The target is a bacterial D-isomer specific 2-hydroxyacid dehydrogenase NAD-binding domain-containing protein, possibly just one domain of it: MKKGCVAILSTVLGAVAGAATSKVISDKTINQKAEKVDKFKSYYNMLNQWLLIKQEGKSLESWFIENEYKTVAIYGMGEMGNRLYDELNNTSINVKYGIDKNAGATYSDLEVCSLDDCLEEVDVVIVTAIFAFDEIEEEIGDIILAPIVSLEDVVYEL

Our starting point is a 63-residue minibinder: MSLLRIFYKIHGRIKHRVIHGMLRYLREGGYDPEIIQFYEDQLEELERIKKIVVPKLEALEAA

Let's look at the site. The binder's first helix runs past the target's loop residues E121 and L145, past an aromatic patch formed by target W63 and Y69, and on to the target's acidic D134, E152 and D153. Every structure and every change in binding here is computed, with no measurement to confirm it. We compare each mutant with the parent sequence, meaning the best design so far, and every swap is in the binder.

## Mutant 1

R13L + Q42M ranks far lower, and we keep the starting design. Binder R13, in the first helix, hydrogen-bonds to the target backbone at G141, I144, L145 and A146. Leucine's side chain cannot donate such bonds, and it finds no lasting contact. In the second helix, M42 rests against target V16, but the binder now sits differently. Losing the backbone anchor is the likelier cause.

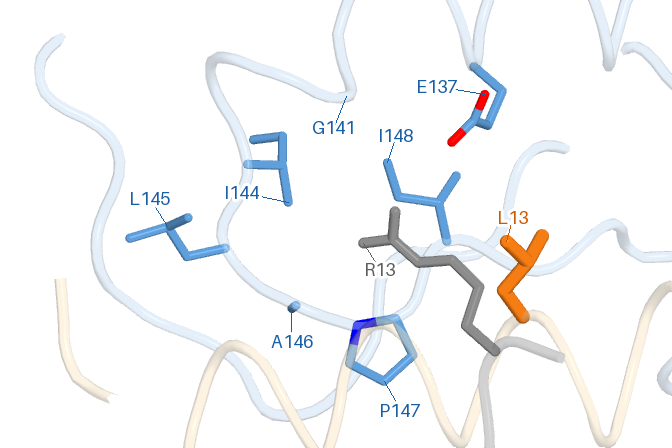
R13L beside target G141 and I144 to I148, with the old side chain gray, the new one orange and target residues blue. Dashes in these pictures mark polar contacts in a single prediction; the text follows the consensus of the predictions, so the two can differ.

## Mutant 2

Predicted binding is much weaker with H16Y + R27K. Tyrosine 16 still lies against target W63 and V149, but trades histidine's hydrogen bond to target Y69 for one to E157. Lysine 27 keeps its charge, yet loses arginine's salt bridges to target E152 and D153. The binder shifts, and its M1 and K9 leave target L145, so the disturbance seems to travel along the helix.

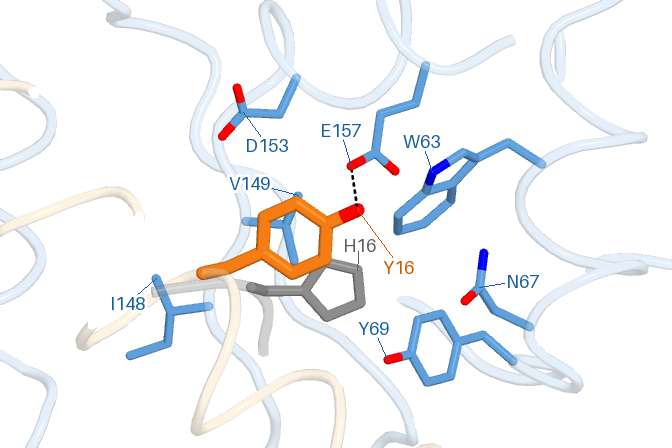
H16Y among target W63, Y69, V149 and E157.

## Mutant 3

R13K + I19M + Y39F + Q42I is predicted to bind better, and becomes the parent sequence. In a shifted pose, lysine 13 still donates hydrogen bonds to the target backbone at G141, I144 and A146, while its stem lies along L145 to P147. Methionine 19 leans on target E157, as isoleucine did. F39 and I42, in the second helix, make no lasting target contact. Lysine's fit is a plausible explanation, but we cannot divide the credit.

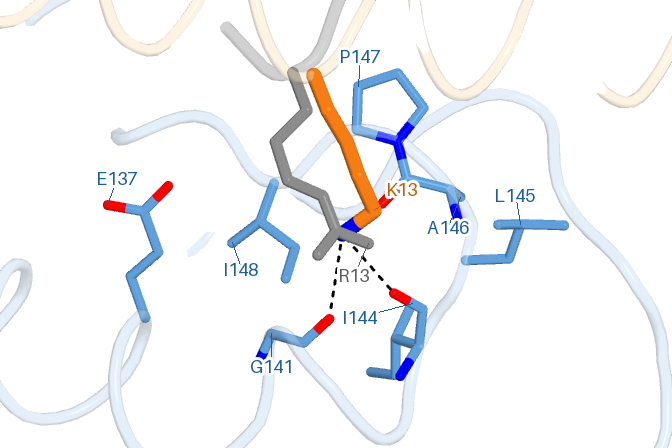
R13K beside target G141 and I144 to P147.

## Mutant 4

I10L + L23F gives a predicted loss, so the parent sequence stays. Binder I10 has no stable contact in the parent, and leucine only grazes target L145. Phenylalanine 23 keeps leucine's contact with target D153 and adds E157. The pose moves, perhaps to accommodate the ring, but these contacts don't explain the result.

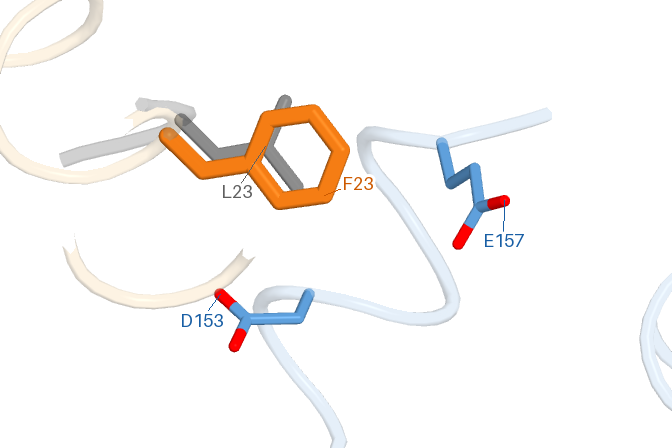
L23F next to target D153 and E157.

## Mutant 5

With K9Y + H20R, predicted binding is stronger, and we carry both swaps forward. Tyrosine 9 gives up lysine's salt bridge to target E121, keeps the hydrogen bond to the V122 backbone, and spreads over L145, A146 and P147. Arginine 20 stays against target F133 and turns histidine's hydrogen bonds with D134 and D153 into salt bridges, a natural match for these acids.

Elsewhere, binder K50 pairs with target E68, while binder M1 loosens from target L145 and binder K13 releases target G141 and I144. Either swap could be driving the improvement.

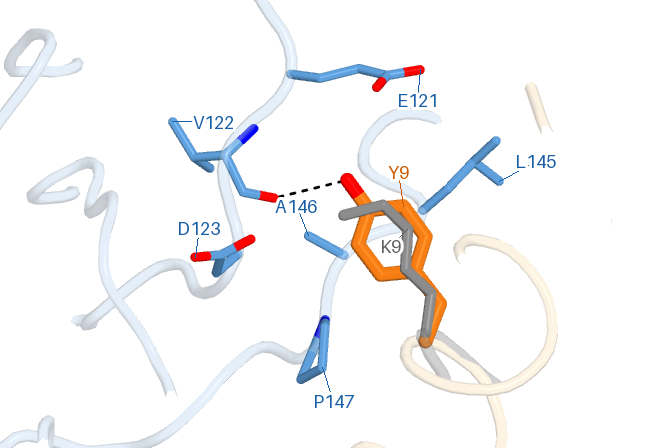
K9Y beside target E121, V122 and L145 to P147.

## Mutant 6

Y8K + L23F ranks well below the new parent. Binder position 8 merely brushes the target, at E68 before and P147 after. Leucine 23 lies across target D153, Y156 and E157, whereas phenylalanine keeps only E157. As the pose shifts, binder Y9 loses its bond to target V122, although binder M1 and R5 pick up contacts. Again, the ring may be too bulky for this seat.

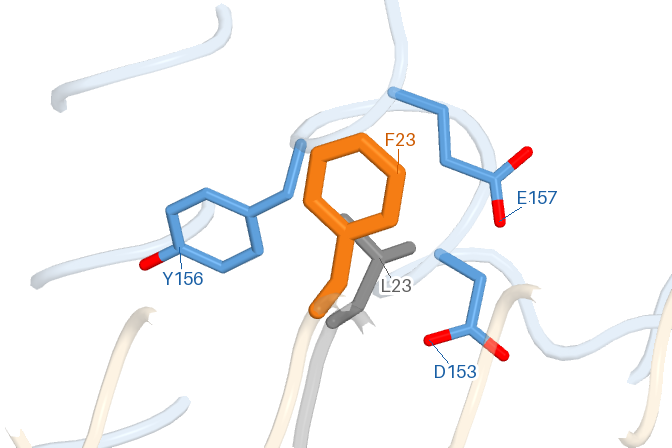
L23F against target D153, Y156 and E157.

## Mutant 7

Y9K + I14V brings a large predicted loss. Lysine 9 restores the salt bridge to target E121 and retains the contacts with V122 and L145 to P147. Neither residue at binder position 14 holds onto the target, and binder K13 and R27 even gain interactions. The contacts don't account for this one, which warns us that an added salt bridge guarantees nothing.

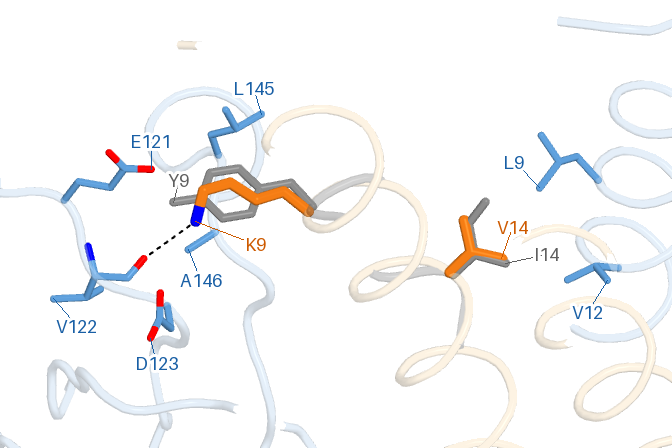
Y9K + I14V near target L9, V12, E121, V122 and L145, with the old binder laid onto the new pose.

## Mutant 8

R5M + R17K is predicted to bind far worse. The mutant cannot be placed reliably on the target, so we reason from the parent, where binder R5 forms salt bridges with target E121 and D123, and binder R17 with target E137. Methionine removes the charge, while lysine keeps it with less reach. Either could weaken these pairings.

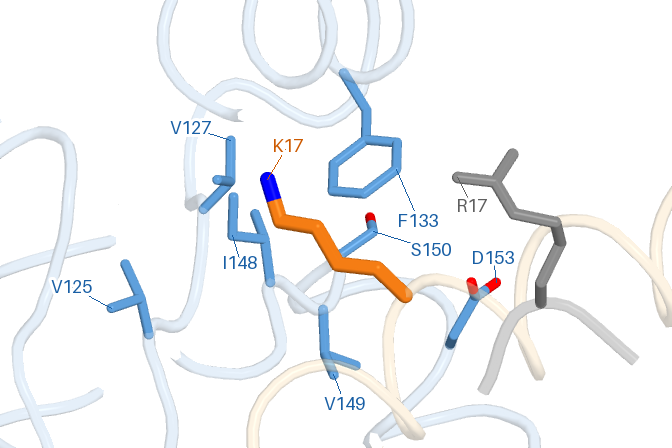
R17K overlaid on the parent's pose, near target F133, I148 and D153.

## Mutant 9

M1F + Y9V + G12W + K15N ranks far lower, with no dependable pose. Valine lacks the length and hydroxyl with which binder Y9 can reach the target V122 backbone. Binder G12 sits close to target Y69 and P147, where tryptophan probably has no room. Asparagine may fall short of K15's partner, target N67. Binder M1 was only marginally in contact.

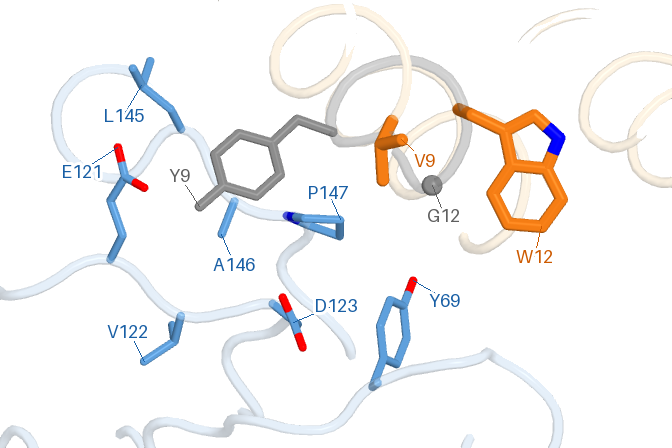
Y9V + G12W overlaid on the parent's pose, near target Y69, V122 and P147.

## Mutant 10

For R5E + G12E, predicted binding drops sharply and the placement is uncertain. Glutamate 5 would face target E121 and D123, replacing attraction with repulsion. Glutamate 12 would bring bulk and charge into the narrow space by target Y69 and P147.

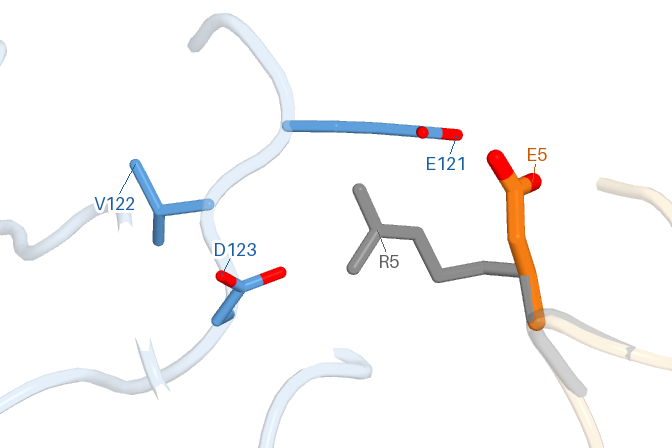
R5E overlaid on the parent's pose, beside target E121 and D123.

## Mutant 11

M1H + H16E + R20N + R27W is another large predicted loss, and no convincing complex emerges. Glutamate 16 takes away the ring that fits among target W63, Y69 and V149. Neutral residues at 20 and 27 cannot form the arginines' salt bridges to target D134, D153 and E152. These seem likelier causes than the swap at the loosely held binder terminus.

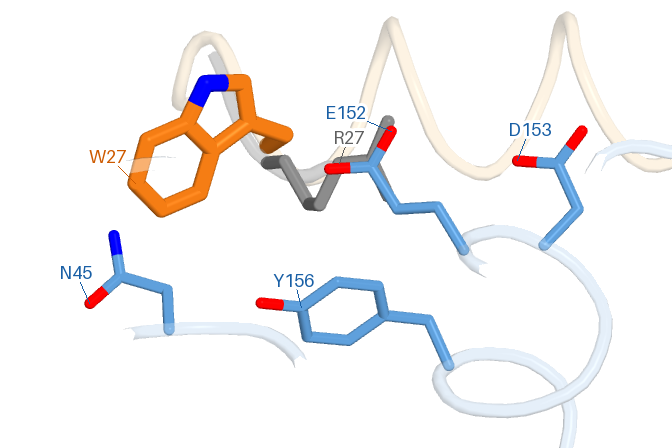
R27W overlaid on the parent's pose, near target E152, D153 and Y156.

## Mutant 12

Y8R + R20E falls far below the parent, without a trustworthy pose. Binder Y8 only skims target E68, but R20 bridges target D134 and D153. A glutamate between those acids should be repelled, making it the main suspect.

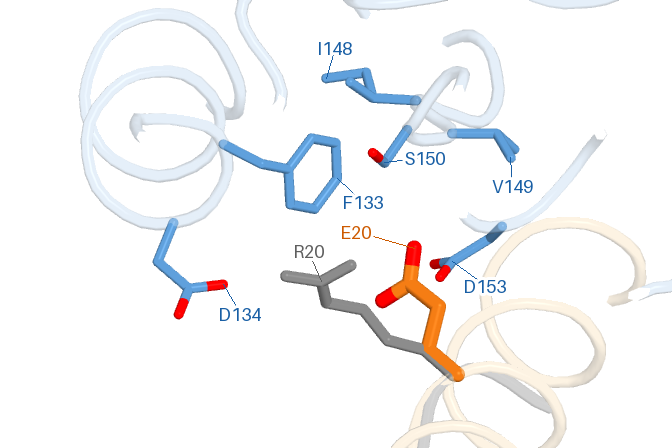
R20E overlaid on the parent's pose, among target F133, D134 and D153.

## Mutant 13

Predicted binding is far weaker for H16I + R24V, and the pose is unresolved. Isoleucine might suit target W63 and V149, but cannot make histidine's hydrogen bond to Y69. Valine cannot replace the salt bridge from binder R24 to target D134. Both swaps remove a polar link.

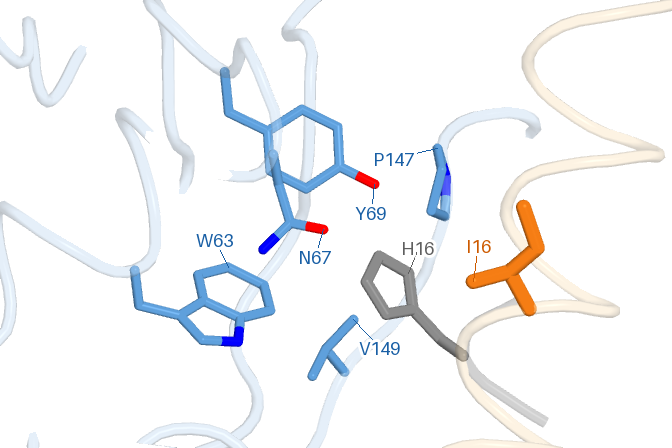
H16I overlaid on the parent's pose, among target W63, Y69 and V149.

## Mutant 14

Y9K + K13R + L23F + K50Y ranks much lower and yields no reliable arrangement. The first two swaps restore starting residues, giving up the tyrosine and lysine that lie along target L145 and P147. Phenylalanine again replaces the leucine beside target Y156, and tyrosine 50 cannot form a salt bridge with target E68. We can't single out a cause.

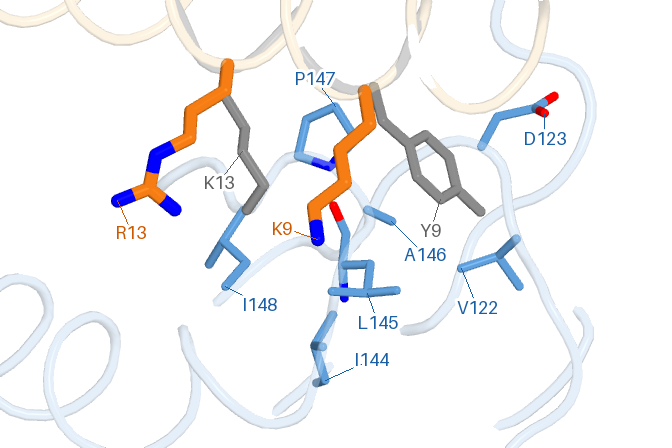
Y9K + K13R overlaid on the parent's pose, along target V122 and I144 to P147.

## Mutant 15

K13Y + R20Q is predicted to bind much worse, with its position in doubt. A rigid tyrosine may be unable to follow lysine's path to the target backbone at L145 and A146. Glutamine 20 can hydrogen-bond, but offers target D134 and D153 no countercharge.

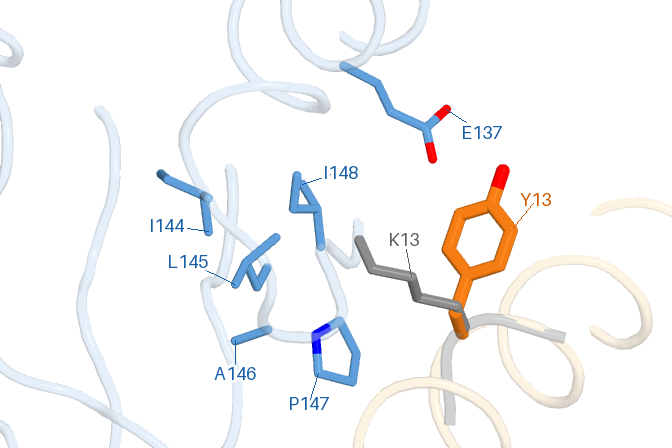
K13Y overlaid on the parent's pose, beside target I144 to I148.

## Mutant 16

R20K + K50H produces a steep predicted loss and no clear pose. Lysine 20 stays positive, but lacks the broad guanidinium group that spans target D134 and D153. Histidine 50, shorter and mostly neutral, probably loses the pairing with target E68. Charge alone may be insufficient at 20, though this pair of swaps can't settle that.

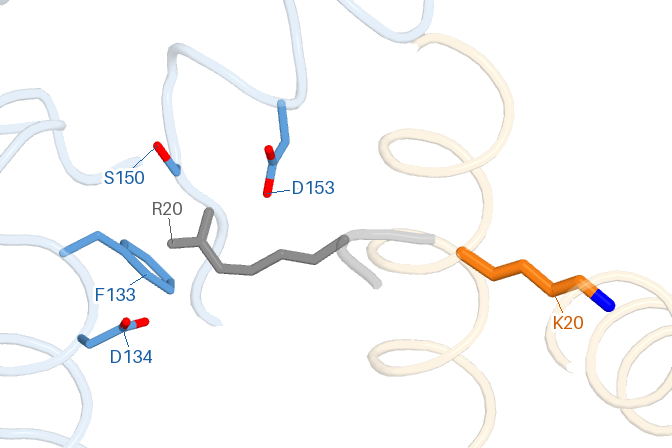
R20K overlaid on the parent's pose, among target F133, D134 and D153.

## Mutant 17

R5K + Y9F + K15P + R24L ranks far lower, again without a credible pose. Lysine 5 may span target E121 and D123 less well than arginine. Phenylalanine 9 lacks the hydroxyl that presumably bonds to target V122, and leucine 24 has no charge for target D134. Proline 15 gives up the bond to target N67 and could kink the binding helix.

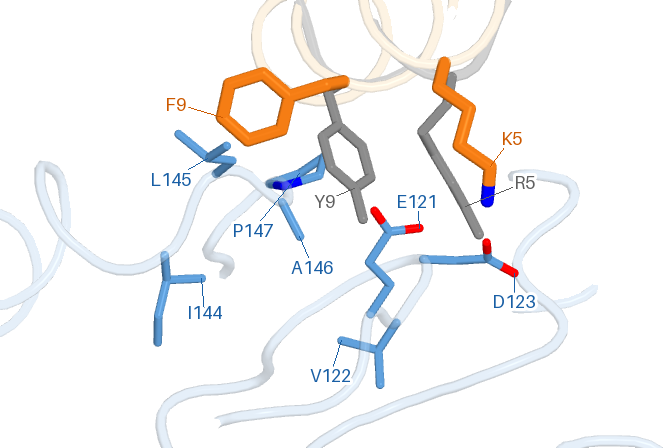
Y9F + R5K overlaid on the parent's pose, near target E121 to D123 and L145.

## What the target asks for

The best design is mutant 5, carrying K9Y + R13K + I19M + H20R + Y39F + Q42I. It ranks far above the start, with a confidently modelled interface: MSLLRIFYYIHGKIKHRVMRGMLRYLREGGYDPEIIQFFEDILEELERIKKIVVPKLEALEAA

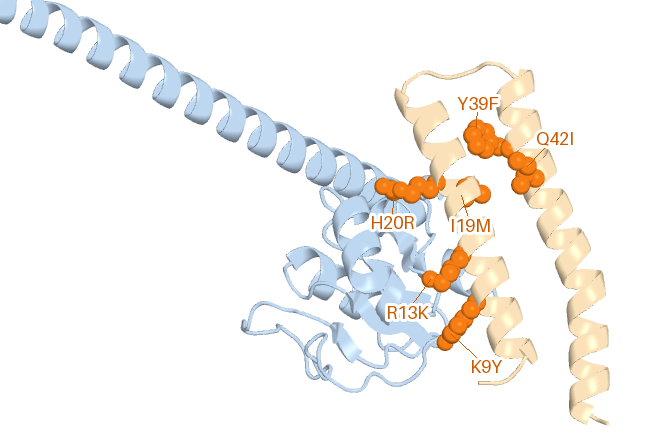
The final complex, with the target pale blue, the binder pale orange and side chains that differ from the start as orange spheres.

So what do the predictions favor? Since swaps always come in groups, each preference is an inference. The first helix carries most of the interface, presenting positive side chains to the target's acids: R5 to E121 and D123, R17 to E137, R20 to D134 and D153, R24 to D134, and R27 to E152. From the second helix, K50 meets target E68.

Along the target's V122 and L145 to P147, the predictions favor side chains that both lie on the surface and donate hydrogen bonds to the backbone, here binder Y9 and K13. Binder H16 fits the aromatic patch and bonds to target Y69, with binder K15 reaching target N67. Flexible nonpolar residues, binder M19 and L23, cover the surface around target E157.

They argue against acids or neutral replacements at the binder's salt bridges, bulk at 12, phenylalanine at 23 and proline within the helix. Even arginine and lysine should not be assumed interchangeable, since reach and shape appear to matter alongside charge.